User: My starting design is this nanobody: QVQLQESGGGLVQAGESLRLSCAASGGTLIIAVMGWFRQAPGKEREFVASINLDSGRTYAMDFVKGRFTISRDNSKNTLYLQMNSLKPEDTAVYYCAASNDYDRIRSAEWVAYWGQGTQVTVSS
Its target is a DUF4156 domain-containing protein from a Burkholderiaceae bacterium: MKKPTKLLLGLMCATPLVASAVTHYTVAHTRIHGQDVIIFPVSGKMKAVPSSDKEALVRGLTRCANSAGLSGRAVIAWPNHNGTVGAYGPKKVIPHFETINMNWVTQRVNKKLACD
How does the nanobody sit?

Reply: The structures and binding effects here are all computed predictions, with no assay behind them. Numbering runs sequentially along each chain, without an antibody scheme.

In the binder's CDR3, Asn100 hydrogen-bonds to target Thr26 and Pro41, Trp110 lies against target Thr26 and Val109 through Lys112, and Tyr113 meets target His24. From CDR1, Leu29 rests on target Lys45 and Val49, while Asp54 of CDR2 reaches target Ser43, Gly44 and Pro79.

User: What is your best estimate: does Asn100Val strengthen, weaken or preserve binding?

Reply: It weakens it greatly, by this estimate. Asn100 rests on target Tyr25 and hydrogen-bonds to the target's Thr26 side chain and Thr26 and Pro41 backbones. Valine's side chain cannot make such bonds, which may be why no reliable pose emerges. The starting design remains the parent, the best design so far.

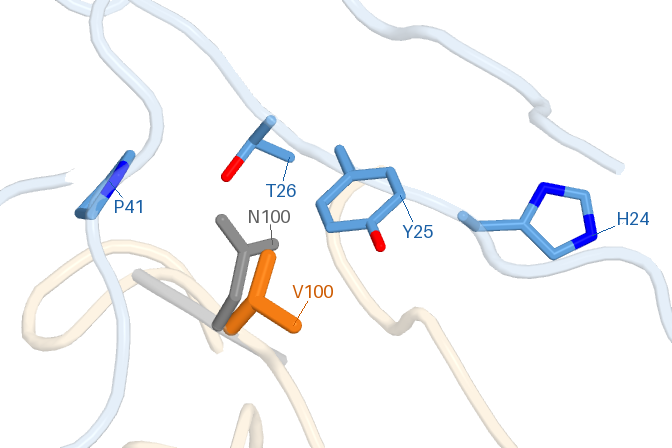
Asn100Val, with the old side chain gray, the new one orange, and target His24, Tyr25, Thr26 and Pro41 blue. In every panel, a dashed line is a polar contact in that particular model; the description keeps to bonds found in a majority of the models.

User: Summarise the binding consequence of Tyr102Asn.

Reply: Essentially unaltered binding is predicted. The CDR3 tyrosine leans on target Pro79, whereas asparagine finds no lasting partner, so that ring contact seems dispensable. The parent stays.

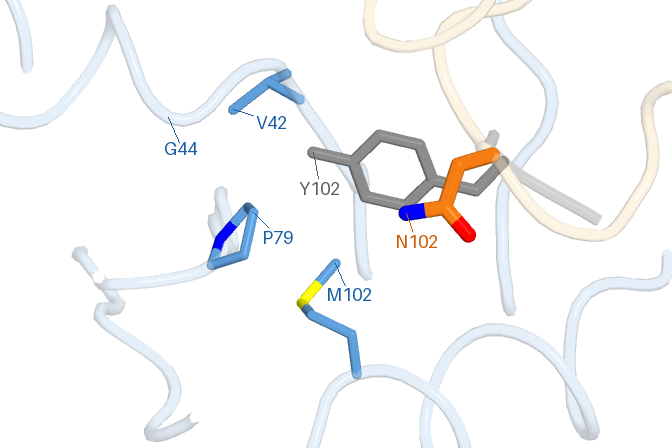
Tyr102Asn beside target Val42, Gly44 and Pro79.

User: Should Glu109Trp be considered a gain-of-binding mutant?

Reply: No, it is modelled as neutral and is not kept. Both residues bond to target Lys112 through the CDR3 backbone, which probably makes the side chain unimportant here.

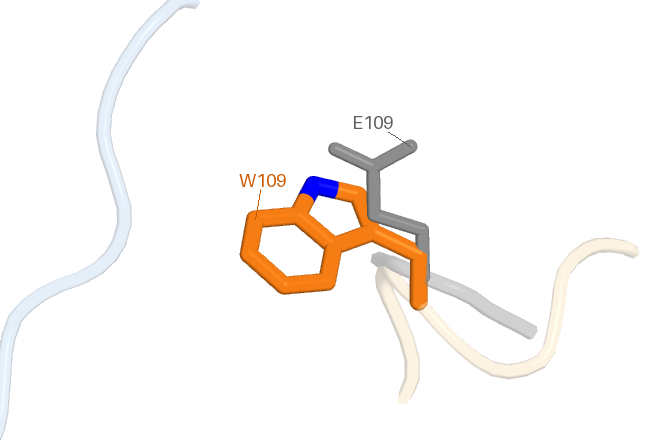
Glu109Trp, with no target residue near enough to draw.

User: How does Asn100Asp compare with the parent in affinity?

Reply: It falls far short in the prediction. Asparagine's bonds to target Thr26 and Pro41 give way to an uncertain pose. Aspartate has nearly the same shape but adds charge and cannot donate a side-chain hydrogen bond, suggesting that this site needs the amide.

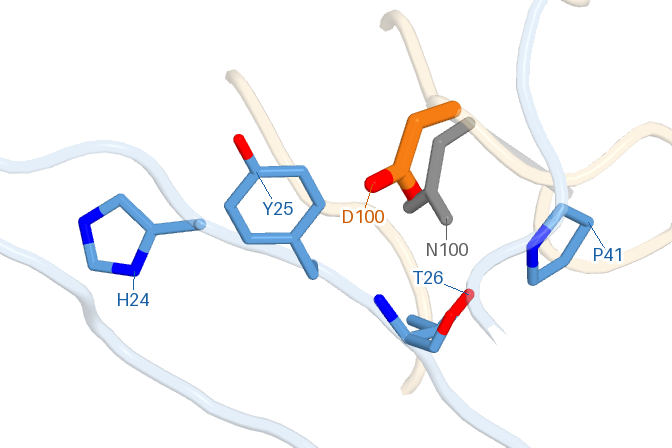
Asn100Asp laid onto the parent's pose, with target His24, Tyr25, Thr26 and Pro41.

User: Would Asp54Glu bind more weakly than the parent, or more strongly?

Reply: Much more weakly, the model suggests. Asp54 hydrogen-bonds to target Ser43 and the backbone of target Gly44, while the mutant cannot be placed reliably. Glutamate keeps the charge, so its extra length is the likely problem.

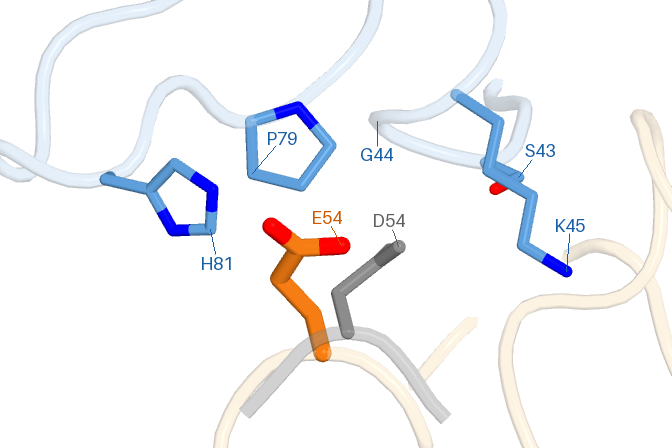
Asp54Glu near target Ser43, Gly44, Lys45 and Pro79.

User: For binding, is Asp101Asn an upgrade or a downgrade?

Reply: A large predicted upgrade. This CDR3 aspartate touches target Pro41 and Thr106; asparagine sits against target Thr106 and Val109 and bonds to the Thr106 backbone. A neutral hydrogen-bond donor plausibly suits that partly nonpolar surface better. Binder Leu29 also gains contact with target Met46. This mutant becomes the parent.

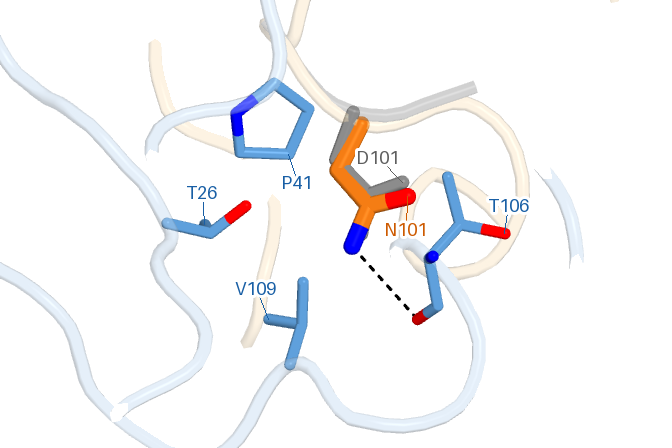
Asp101Asn among target Thr26, Pro41, Thr106 and Val109.

User: Do you estimate that Thr28Ile strengthens, weakens or preserves binding?

Reply: It strengthens it, by this estimate. In CDR1, threonine's backbone bonds to target Ser43; isoleucine instead lies against target Lys45, perhaps favoring the hydrocarbon part of that lysine. The replacement is carried forward.

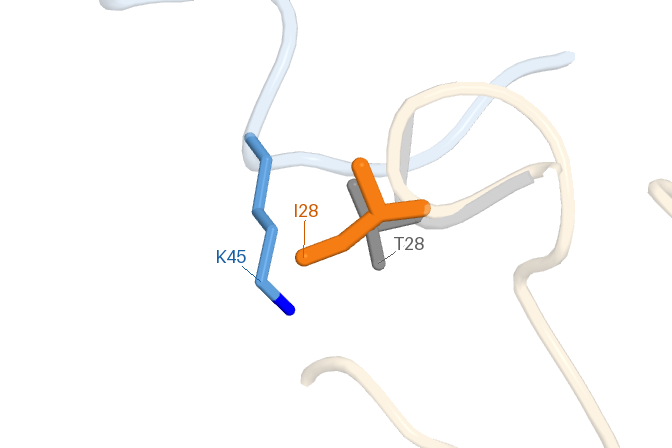
Thr28Ile next to target Lys45.

User: Sum up what Ala112Leu does to binding.

Reply: Enhanced binding is predicted. Alanine reaches only target His24, while leucine spans target His24, Tyr25 and Thr26. Binder Asn100 and Asn101 also gain contacts with target Thr26, so the larger nonpolar side chain may seat CDR3 more snugly on this strand. Leu112 joins the parent.

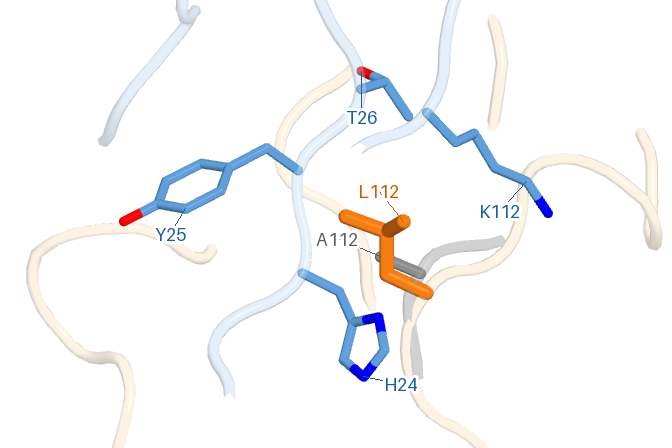
Ala112Leu with target His24, Tyr25, Thr26 and Lys112.

User: Does Ala32Leu count as a gain-of-binding replacement?

Reply: No, computed binding is about the same. The CDR1 alanine grazes target Ser43, and leucine covers target Pro41, Val42, Ser43 and Pro79. However, binder Asn101 and Asp103 lose hydrogen bonds to target Thr26 and Gln107 respectively, possibly cancelling the benefit. Alanine stays.

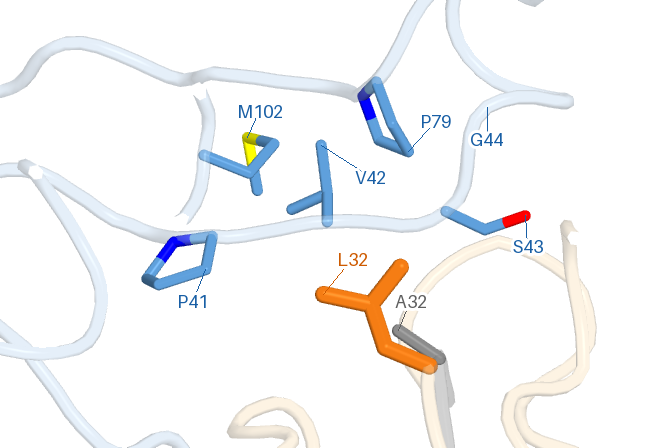
Ala32Leu beside target Pro41, Val42, Ser43 and Pro79.

User: How does the affinity of Asp54Ser compare with the parent's?

Reply: It is predicted to fall short. Serine loses aspartate's bond to the target's Gly44 backbone and only brushes target Pro79. Although polar, it may be too short to bridge the gap.

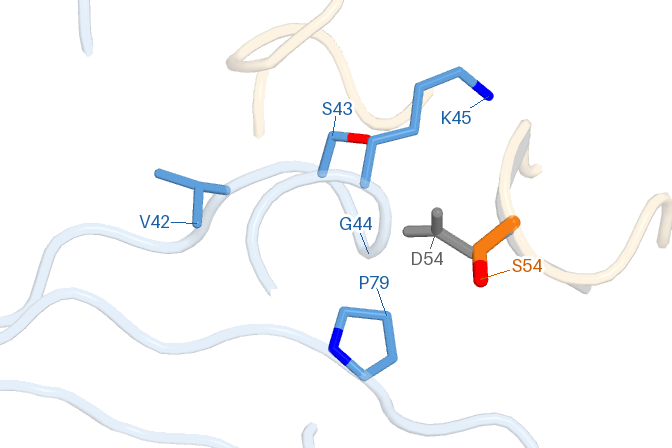
Asp54Ser near target Ser43, Gly44 and Pro79.

User: Would Arg104Ile make binding weaker or stronger?

Reply: Probably neither; the predictions are roughly equal. Arg104 in CDR3 bonds to the backbone of target Val109, while isoleucine holds no stable contact. Binder Asn101 and Asp103 lose hydrogen bonds too, so the contacts do not explain the tolerance. The parent is unchanged.

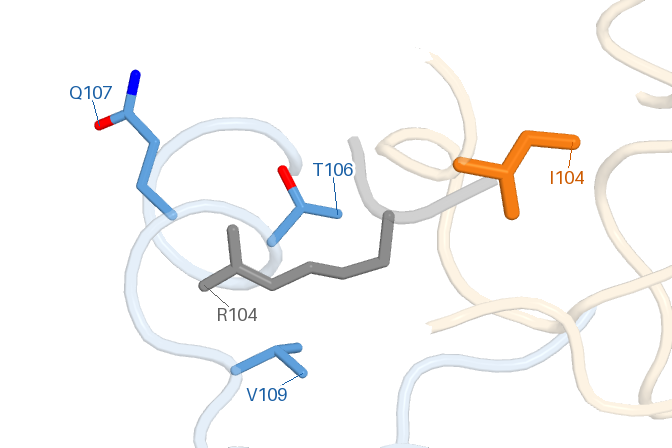
Arg104Ile with target Thr106, Gln107 and Val109.

User: Is Arg104Leu an upgrade or a downgrade?

Reply: Neither; it is a sideways move in modelled binding. Leucine trades the hydrogen bond to target Val109 for packing against it. Arginine is retained, though neither its charge nor its bond appears essential.

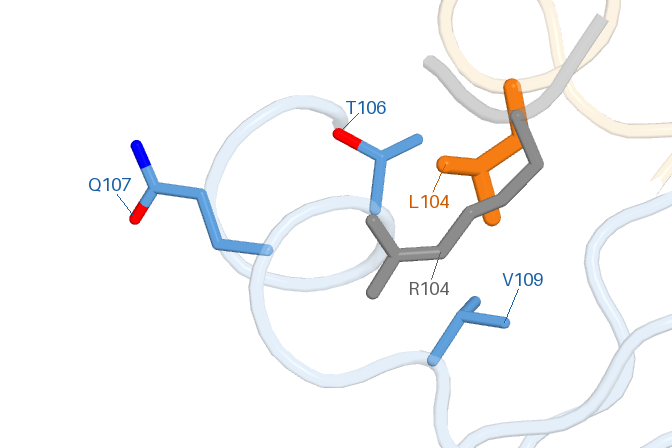
Arg104Leu with target Thr106, Gln107 and Val109.

User: By your estimate, does Asn100Tyr strengthen, weaken or preserve binding?

Reply: It weakens it severely, by this estimate. Asparagine fits against target Tyr25 and Thr26 and bonds to target Thr26 and Pro41, but the mutant has no dependable pose. The ring is probably too bulky for the site and cannot reproduce the amide's bonds.

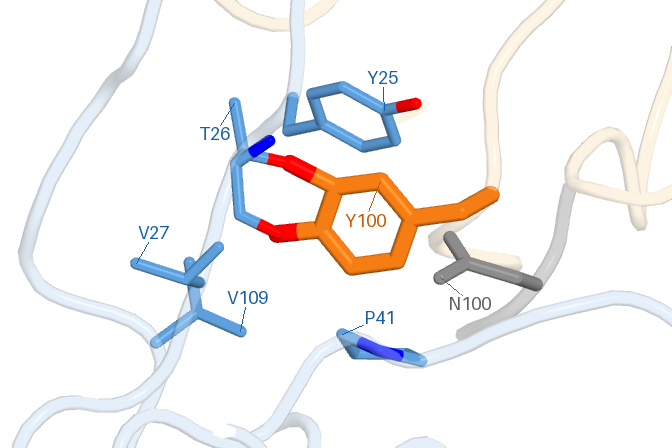
Asn100Tyr among target Tyr25, Thr26, Val27 and Pro41.

User: What is the binding consequence of Asn101Asp?

Reply: Reduced binding is predicted. Restoring aspartate leaves only contact with target Thr106, removing the bonds to target Thr26 and the Thr106 backbone and the packing on target Thr26 and Val109. This supports the inference that a neutral amide suits the position.

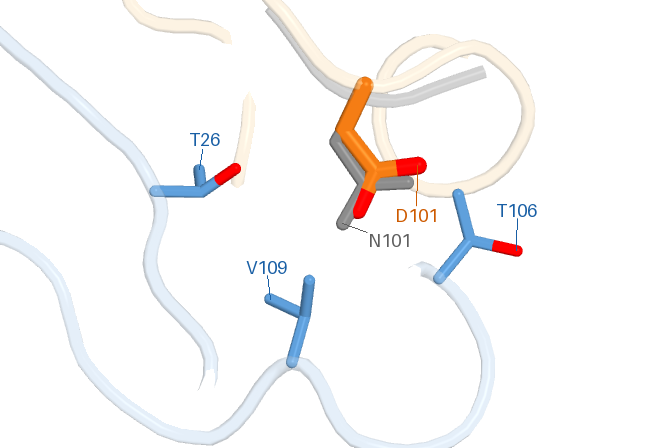
Asn101Asp beside target Thr26, Thr106 and Val109.

User: Should I regard Trp110Phe as a gain-of-binding mutant?

Reply: No, it is predicted to lose a great deal of binding. Tryptophan spreads across target Thr26, Val109, Asn110, Lys111 and Lys112; phenylalanine reaches only Val109 of these. Binder Asn101 also loses contacts. Aromatic character alone seems insufficient without the breadth of the indole.

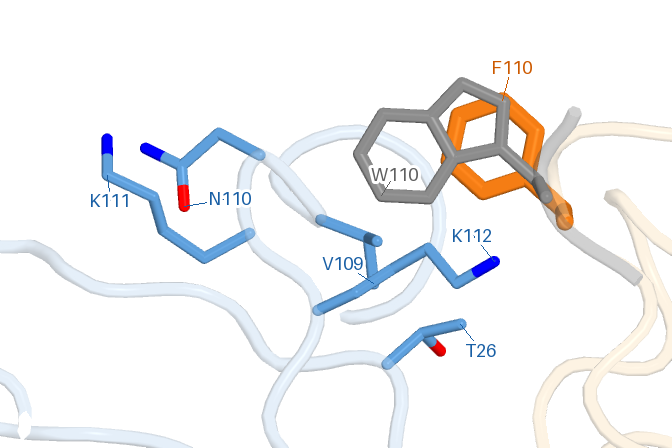
Trp110Phe with target Thr26 and Val109 through Lys112.

User: Where does Tyr113Asn stand against the parent in affinity?

Reply: Below it, in the prediction. Tyr113 rests on target His24 and bonds to its backbone, whereas asparagine hardly reaches it. Binder Asn100, Asn101 and Asp103 also shed contacts, so the ring may help brace CDR3.

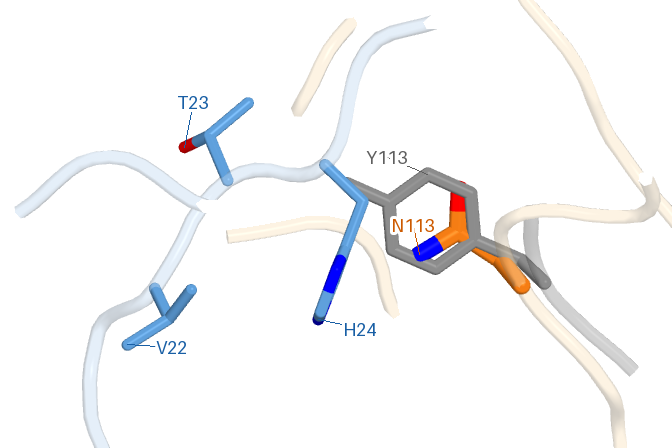
Tyr113Asn near target Val22, Thr23 and His24.

User: Would Asp54Asn bind more weakly or more strongly?

Reply: More weakly, according to the model. Asparagine keeps contact with target Pro79 but loses the bond to the target's Gly44 backbone. Taken with glutamate and serine, this suggests that the site prefers a carboxylate at aspartate's length.

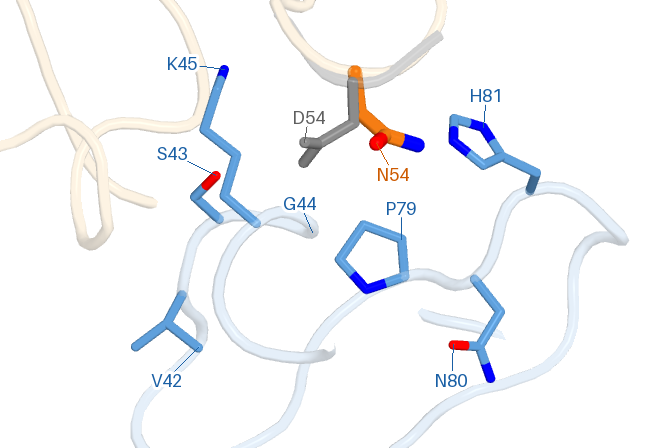
Asp54Asn beside target Ser43, Gly44 and Pro79.

User: Is Leu112His a binding upgrade or a downgrade?

Reply: A steep predicted downgrade. Histidine keeps contact with target His24 and adds a bond to its backbone, but gives up target Tyr25 and Thr26. Other CDR3 contacts slip as well. The new polar bond apparently cannot replace leucine's nonpolar coverage.

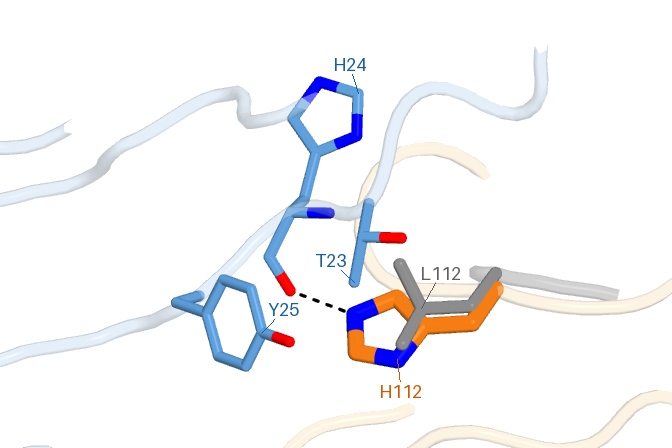
Leu112His, with the parent laid onto the mutant's pose, near target Thr23, His24 and Tyr25.

User: On the current parent, does Asn100Val strengthen, weaken or preserve binding?

Reply: It again weakens it greatly, by this estimate. Valine touches target Pro41 but loses the hydrogen bonds and the packing on target Tyr25 and Thr26. The improvements elsewhere do not seem to compensate for the missing amide.

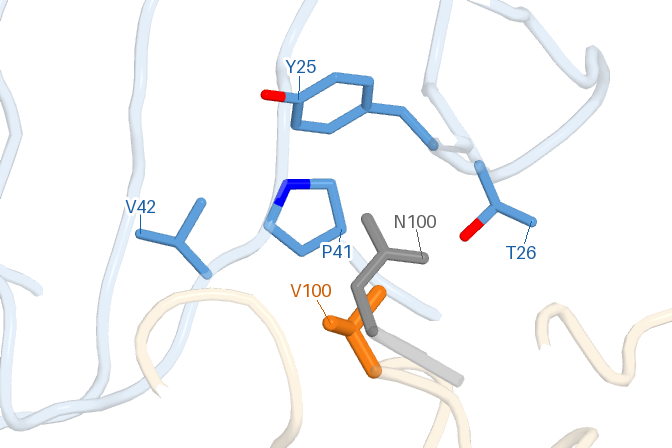
Asn100Val among target Tyr25, Thr26, Pro41 and Val42.

User: Which design comes out best overall?

Reply: The one carrying Thr28Ile, Asp101Asn and Ala112Leu, which has a confidently modelled interface and is predicted to bind far better than the start: QVQLQESGGGLVQAGESLRLSCAASGGILIIAVMGWFRQAPGKEREFVASINLDSGRTYAMDFVKGRFTISRDNSKNTLYLQMNSLKPEDTAVYYCAASNNYDRIRSAEWVLYWGQGTQVTVSS

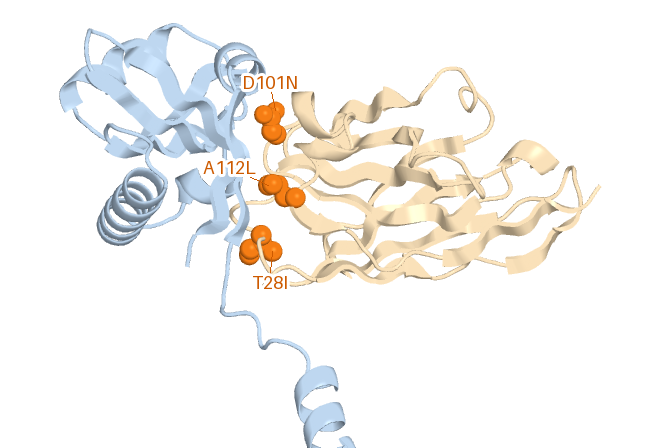
The final complex, with the target pale blue, the binder pale orange, and the Thr28Ile, Asp101Asn and Ala112Leu side chains as orange spheres.

User: What does this target want from a binder?

Reply: The predictions favor a CDR3 that combines neutral amides with broad packing. Asn100 bonds to target Thr26 and Pro41, and Asn101 to target Thr26 and Thr106. Around them, Trp110 covers target Val109 through Lys112, while nonpolar Leu112 and aromatic Tyr113 lie along the target strand at His24. CDR2 does best with the short, acidic Asp54 by target Gly44. In CDR1, isoleucine is favored over threonine at 28, though the reason is uncertain: the final model shows its backbone bond to target Ser43 rather than contact with target Lys45.

Binder positions 32, 102, 104 and 109 tolerate the replacements tried, without predicted gain. The predictions argue against replacing Asn100, putting an acid at 101, shrinking Trp110, removing the ring at 113, placing polar histidine at 112, or changing the length or charge of Asp54.